User: My target is bacterial small ribosomal subunit protein uS4, and I have a 92-residue minibinder for it.

Target: MSEYGAQLREKQKLKRAYGLLEKQFRRYYEEASHAHGVTGEILLQLLERRLDNVIYRLGFAVTRRQARNFIAHRHVLVNGERVDIPSYRLNVGDKVEIREKFRTSTFVADNIRLSQSLQGVPSWLSADYTNFGGDVTALPERHHIDLPVKEQVIVELYSK

Starting binder: MKAEEIVELMKKGKLAKLKAKDKDGEEATILIQFTKNKIVKLNFAEADSDYSKGFVAKLENLKELLERAIEEAKNYSPEFVEVLKELLKLVQ

Here is the predicted structure of the unmutated complex.
Amino acid sequence: MSEYGAQLREKQKLKRAYGLLEKQFRRYYEEASHAHGVTGEILLQLLERRLDNVIYRLGFAVTRRQARNFIAHRHVLVNGERVDIPSYRLNVGDKVEIREKFRTSTFVADNIRLSQSLQGVPSWLSADYTNFGGDVTALPERHHIDLPVKEQVIVELYSK
Amino acid sequence: MKAEEIVELMKKGKLAKLKAKDKDGEEATILIQFTKNKIVKLNFAEADSDYSKGFVAKLENLKELLERAIEEAKNYSPEFVEVLKELLKLVQ
């Protein structure tokens, strides 16, 4: 297998995980490459901080695609306001929640139960299922991201 | 949306949402939000909503945040640049 072929496959794994096309994925790489720190780690942090990913990680949706649909249909509030942008970037101290009129949906309650039976909420987030919300309590670290991807290989692909 | 309307939304703790066409004719979005902890968040979102770049600062540093946002807005639309410059004048 060629070095380029291996690098490309690693990139495609990460893109598929977050559901991104090349144009948007490259924008995240470019931003990470100009930031202070280790580019691969920053890239993963930027992807994890997407609103659709956080809704998924909190368990309100069972897939990131479902989370994007919730957000696009204005089911989600960020800091008390409706946000319909799946890529909306969350910061430490932000609060997300399901809009009150959609909290009685058995669909959301079923997702929470299923998510809790499959995996817990990562420690950089804090869920509040009583109020159908959650808080960003820290920035995500590599160990919070259980994805079998060698992000450094992707960085090498773009840096050539 | 005019800068005065943005100020009124921010005073009410509401989200301001601005749309303009970028150089490719695609609709880009700015979201500006005042949070209860005196934090201002500003996000640029591309048309498909699959990439956003965010700026965050304490409210006391709003001027500096807007200056950085104006530089970023040049990558999107002259309309965004103009509205953010007017907003900067109103908050000084």

What is the site like?

Advisor: It spans a helical face around the target's Gln24, Arg27 and Glu31, and a mostly loop stretch from Val78 to Asp94. The structures and outcomes here are all computed, with nothing measured in a lab. Each candidate is built on the best design so far and compared with it.

User: In which direction does A45L+K53R push binding?

Advisor: Sharply downward, in the prediction. Originally, the binder's Ala45 grazes the target's Ile85, and its Lys53 rests against the target's Glu31. The candidate cannot be placed reliably, so its contacts are unknown. Both side chains grow, making crowding plausible, but neither can be singled out.

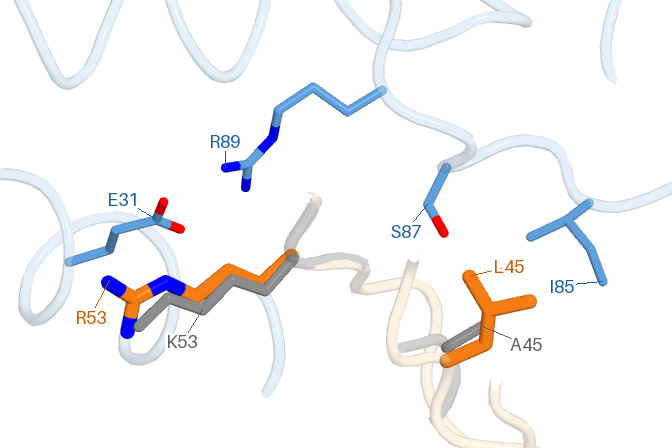
A45L+K53R near the target's Glu31, Ile85, Ser87 and Arg89, with old side chains gray, new ones orange and target residues blue. Throughout, dashed lines are the polar contacts of just the one model drawn; the discussion ignores those that don't recur across predictions.

User: Would ordering K53N give me a better binder than I have now?

Advisor: No, a much worse one is predicted. The shorter, neutral asparagine leaves the target's Glu31 and hydrogen-bonds to its Arg89 instead. The binder's Asp48 also stops nestling against the target's Gln24. Lysine's reach and positive charge probably suit the acidic Glu31.

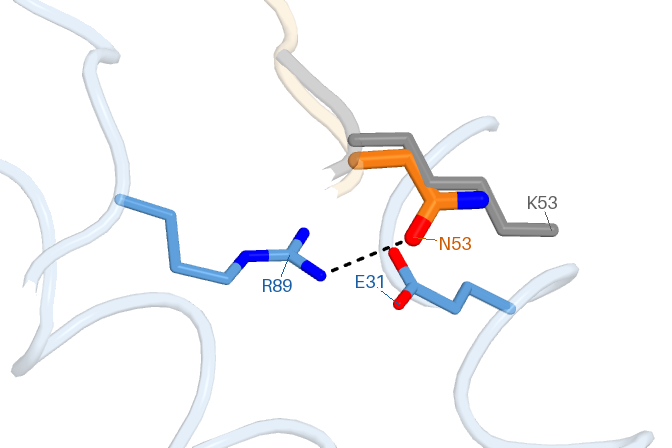
K53N with the target's Glu31 and Arg89.

User: Would K17H+Y51W hurt how this binder sticks to the target?

Advisor: Yes, it's predicted to hurt badly. Histidine gives up the salt bridge from the binder's Lys17 to the target's Asp84. Tryptophan still lies against the target's Gln24, Arg27 and Tyr28, but lacks the hydroxyl that Tyr51 offers to its Glu31. Hydrogen bonds from the binder's Gln33 and Lys41 disappear too. Either mutation could be responsible.

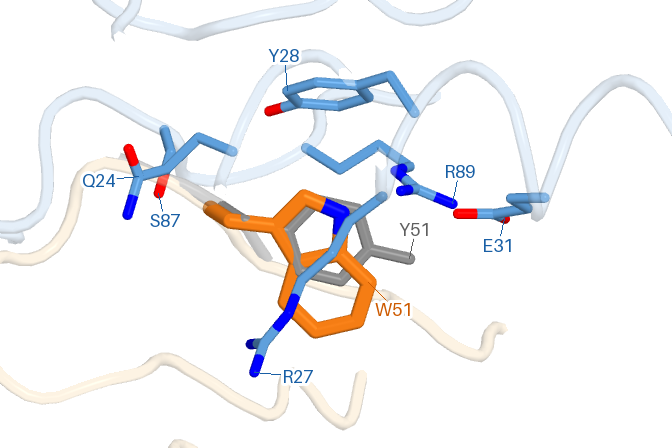
Y51W with the target's Gln24, Arg27, Tyr28 and Glu31.

User: What's the binding outcome of Y76F+L90E?

Advisor: A predicted improvement. The binder's Tyr76 only brushes the target's Arg27, Phe76 makes no consistent contact, and binder position 90 stays clear of the target either way. Both sit in helices and might act through the fold, but the contacts don't explain the gain. Both carry forward into the best design so far.

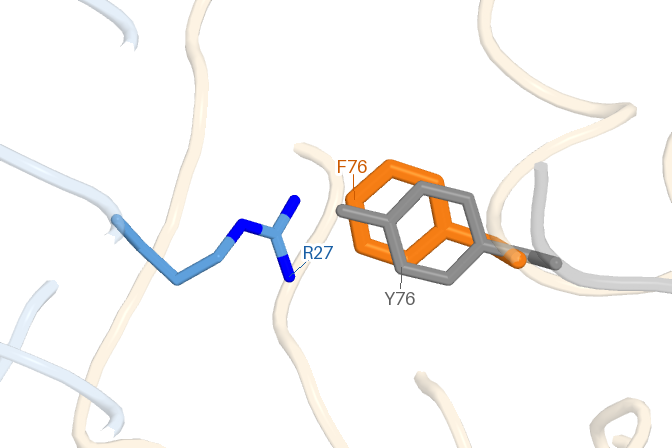
Y76F with the target's Arg27.

User: Does the T35N+A45I+E46Y variant hold on to the target more tightly?

Advisor: Seemingly not; its modelled grip loosens greatly. On the binder, Asn35 hardly reaches the target's Asn79, which Thr35 sits against. Tyr46 still touches the target's Arg27 but cannot form glutamate's salt bridge. Ile45 keeps alanine's contact with the target's Ile85, yet the binder's Leu31 pulls away from that residue, and its Ser49 loses a backbone-to-backbone hydrogen bond with the target's Ser87. The blame can't be divided.

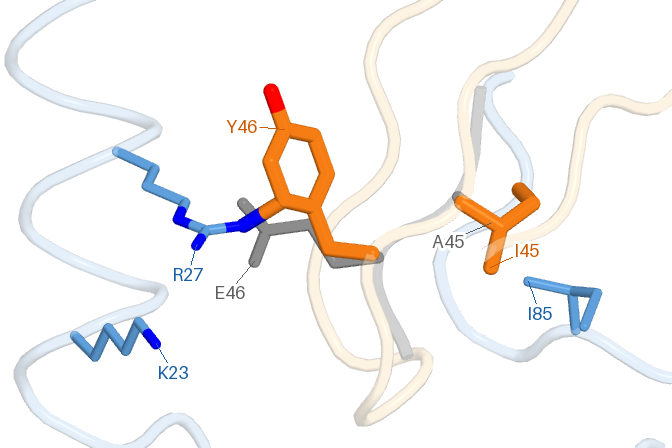
A45I and E46Y with the target's Lys23, Arg27 and Ile85.

User: Evaluate N43Q: better binder, worse binder, or equivalent?

Advisor: A far worse binder, by prediction. On the binder's third strand, Asn43 lies against the target's Tyr88 and hydrogen-bonds to the backbone of its Arg89. Glutamine finds no lasting contact, and the binder's Leu31, Gln33 and Thr35 lose interactions on the adjacent strand. The amide is the same, only one carbon farther out, which suggests that exact reach matters.

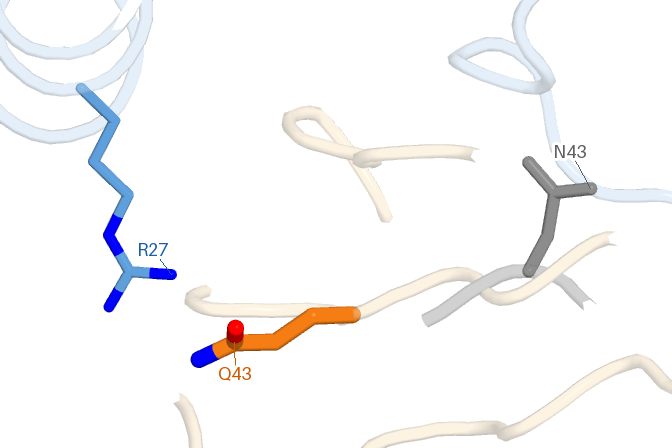
N43Q with the target's Arg27, the earlier binder superimposed on the candidate's pose.

User: In which direction does K17R+S49Y push binding?

Advisor: Nowhere; predicted binding stays put. The binder's Arg17 preserves the salt bridge to the target's Asp84. In the binder's loop, serine touches the target's Ile85, while tyrosine spreads across Asp84, Ile85 and Pro86. Its backbone still bonds to the target's Ser87. There seems to be room for a ring, but the candidate isn't kept.

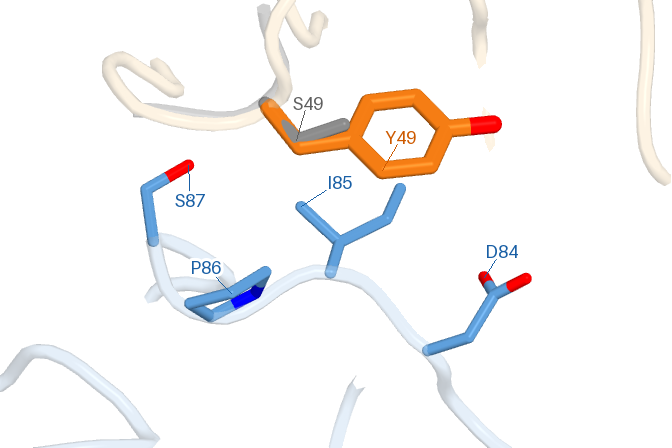
S49Y with the target's Asp84, Ile85, Pro86 and Ser87.

User: Would ordering K17D+K41I+N43D give me a better binder?

Advisor: No, it's expected to be far worse, and no trustworthy bound structure emerges. Chemically, the binder's Asp17 would put a negative charge by the target's Asp84. Isoleucine cannot reproduce Lys41's salt bridge to the target's Asp94, or its hydrogen bonds to Asn91 and the Arg89 backbone. Aspartate at binder position 43 lacks asparagine's hydrogen-bond donor. Any of these could contribute.

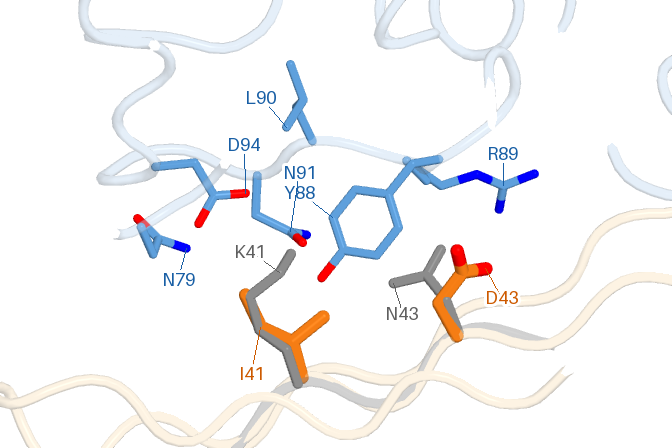
K41I and N43D with the target's Tyr88, Arg89, Asn91 and Asp94, the candidate superimposed on the earlier design's pose.

User: Would A45Y hurt how this binder sticks?

Advisor: Yes, a large loss is predicted. Tyrosine touches the target's Ile85 as alanine does, but the nearby binder loop rearranges. Its Asp48 and Ser49 turn toward the target's Lys23, and Ser49 gives up both Ile85 and its backbone-to-backbone bond with Ser87. Position 45 probably has little room, which also fits the candidates carrying leucine or isoleucine there.

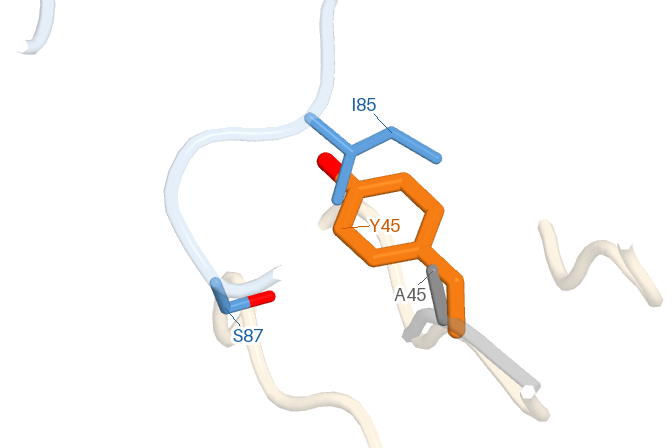
A45Y with the target's Ile85 and Ser87.

User: What's the binding outcome of S49Y+V56A?

Advisor: No meaningful shift is predicted. The binder's Tyr49 again covers the target's Asp84 through Pro86 and retains the backbone bonds to Ser87. Its Ala56 touches the target's Asn91 just as valine does, so valine's extra bulk seems dispensable. Neither mutation is adopted here.

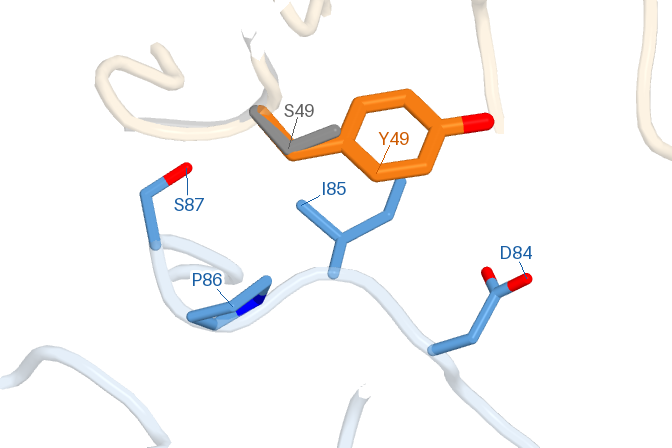
S49Y with the target's Asp84 through Ser87.

User: Does the L31M variant hold on more tightly?

Advisor: Seemingly not; its computed grip stays similar. On the binder's second strand, Leu31 rests on the target's Ile85 and Tyr88. Methionine keeps these and also reaches Val83. This hydrophobic patch appears content with either side chain, and leucine stays.

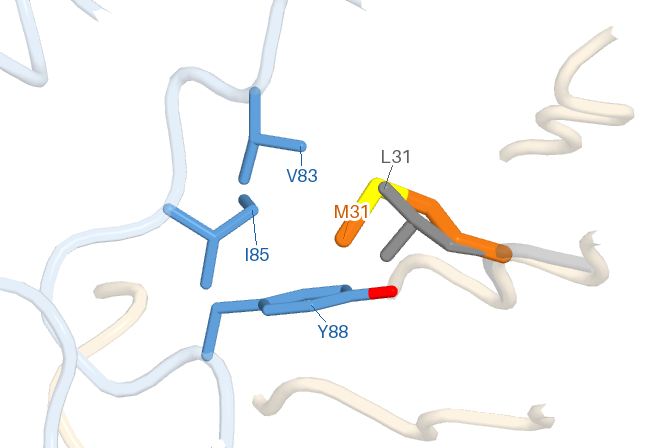
L31M with the target's Val83, Ile85 and Tyr88.

User: Evaluate K17R+E46D+S49Y: better, worse, or equivalent?

Advisor: Better, according to the prediction. The binder's Arg17 keeps the bridge to the target's Asp84, and its Tyr49 broadens contact as before. Shortening the binder's Glu46 to aspartate trades a salt bridge with the target's Arg27 for a hydrogen bond to its Gln24. The binder's Phe76 now settles against Arg27, and its Gln33 and Ser52 gain hydrogen bonds to the target's backbone.

Since K17R+S49Y makes no difference on the same parent, E46D appears decisive in this combination, perhaps by letting the loop seat better. All three carry forward.

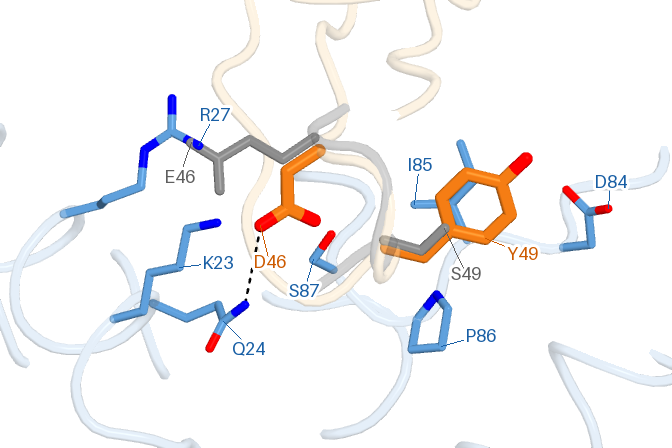
E46D and S49Y with the target's Gln24, Arg27 and Asp84 through Ser87.

User: In which direction does Y49H push binding?

Advisor: Upward, as modelled. Histidine relinquishes tyrosine's contacts with the target's Asp84 and Pro86, but keeps Ile85 and the backbone bonds to Ser87. The binder's Thr29 now meets Ile85 too, while its Gln33 loses a bond to the target's Val78 backbone. The smaller ring may fit more comfortably, though the contacts don't settle why. This becomes the best design so far.

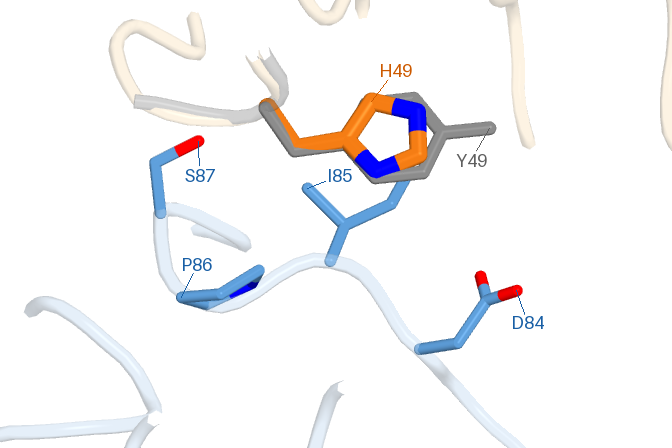
Y49H with the target's Asp84, Ile85, Pro86 and Ser87.

User: Would ordering D46M+S52A give me a better binder?

Advisor: No, the prediction is for a much worse one. The binder's Met46 leans on the target's Arg27 and drops aspartate's hydrogen bond to Gln24. Its Ala52 still bonds through the backbone to the target's Ser87 and Arg89, but lacks serine's hydroxyl for bonding to Ser87. The binder's Asp50 also loses its salt bridge to the target's Arg50. Both mutations remove polar groups, and either may matter.

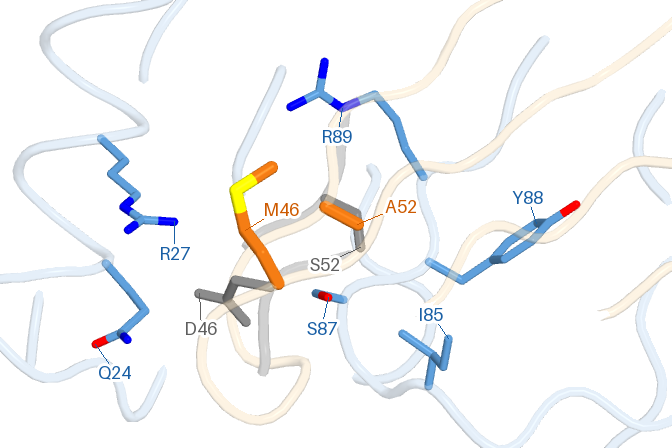
D46M+S52A with the target's Gln24, Arg27, Ser87 and Arg89.

User: Would G13N+K41I+F76Q hurt how this binder sticks?

Advisor: Yes, severely, in the prediction. The binder's Ile41 only skims the target's Tyr88, Asn91 and Asp94, without lysine's hydrogen bonds or salt bridge. Its Gln76 makes looser contact with the target's Arg27 than phenylalanine does, while Asn13, like glycine, just grazes the target's Glu81. Losing Lys41 looks the likeliest cause, but that mutation isn't tested alone.

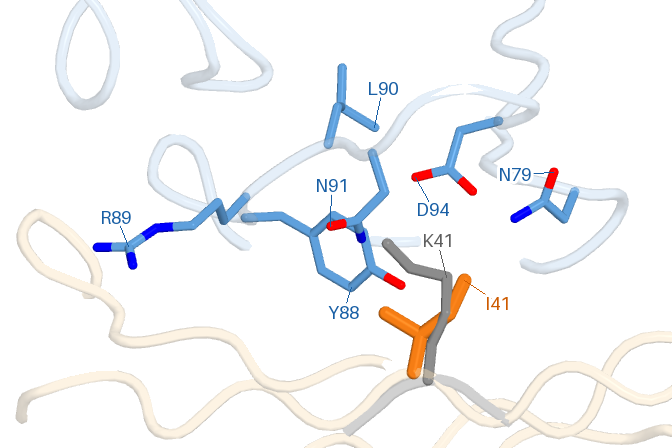
K41I with the target's Asn79, Tyr88, Arg89, Asn91 and Asp94.

User: What's the binding outcome of Y51Q+G54W+N75D?

Advisor: A steep predicted reduction, with no dependable placement on the target. Glutamine removes the binder's Tyr51 ring from the target's Gln24, Arg27 and Tyr28. Tryptophan adds bulk where the binder's Gly54 passes the target's Arg89. The binder's Asn75 bonds to Arg27 through its backbone, which aspartate could in principle still do. Lost ring contact and crowding are both plausible causes.

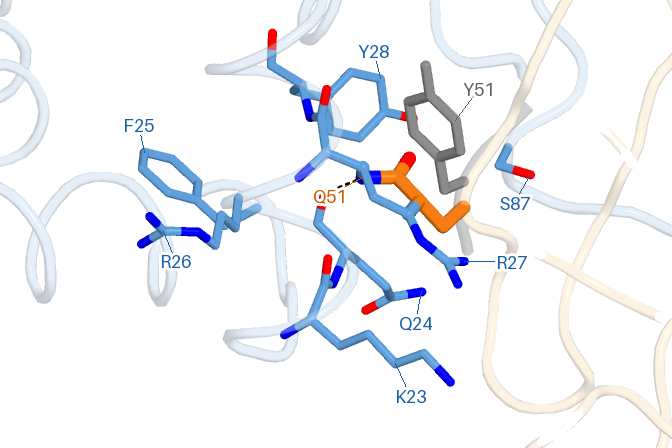
Y51Q with the target's Gln24, Arg27, Tyr28 and Ser87.

User: Does the D24E+K53Q variant hold on more tightly?

Advisor: Seemingly not; its predicted grip loosens. The binder's Glu24 forms a salt bridge with the target's Lys23, which aspartate scarcely reaches. Its Gln53 still touches the target's Glu31, but without lysine's charge. The binder's Asp46 gains a bridge to the target's Arg27, while its Asn75 and Phe76 let go of that residue. As with K53N, losing the positive charge may be costly, though D24E could contribute.

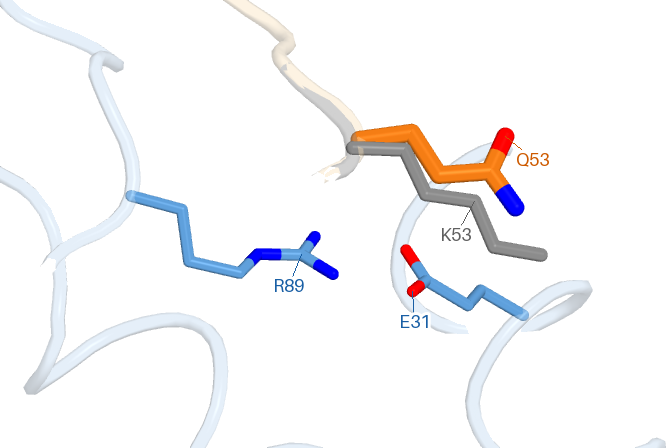
K53Q with the target's Glu31 and Arg89.

User: Which design is best overall?

Advisor: The Y49H candidate, which is K17R+E46D+S49H+Y76F+L90E relative to the start and is predicted to bind far better, with a confidently modelled interface.

Its sequence: MKAEEIVELMKKGKLARLKAKDKDGEEATILIQFTKNKIVKLNFADADHDYSKGFVAKLENLKELLERAIEEAKNFSPEFVEVLKELLKEVQ

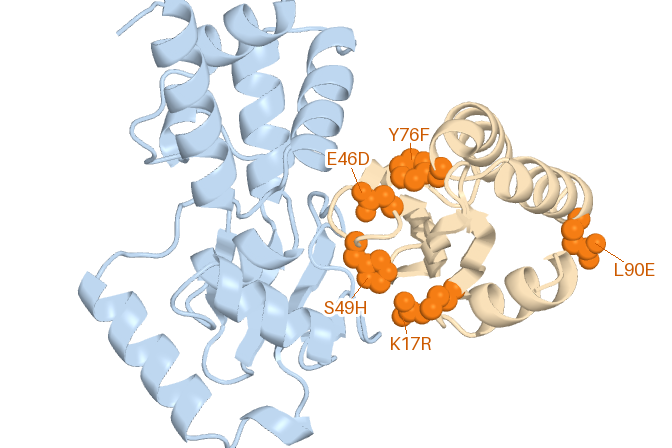
The final complex, with the target pale blue, the binder pale orange and side chains that differ from the start as orange spheres.

User: What does this target want from a binder?

Advisor: The predictions favor a close polar fit along the target's Ser87 to Asp94. The binder's His49, Tyr51 and Ser52 bond through their backbones, Ser52 adds a hydroxyl, Asn43 supplies a short amide, and Lys41 reaches Asp94. Around the target's Ile85, they favor leucine or methionine at binder position 31, a small alanine at 45, and histidine over tyrosine at 49.

Toward the helical face, they favor the binder's Tyr51 and Lys53 by the target's Glu31, Asp46 by Gln24, and Phe76 by Arg27. Lysine or arginine at binder position 17 pairs with the target's Asp84. The binder's Asp50 bridges to the target's Arg50 and Arg68, though no candidate varies it.

The clearest things to avoid, each predicted to be very costly alone, are glutamine at binder position 43, tyrosine at 45 and asparagine at 53. Replacing the binder's Lys41 or Tyr51 also looks risky, though that evidence comes from combined mutations. Extra contact or a new salt bridge is no guarantee of better predicted binding.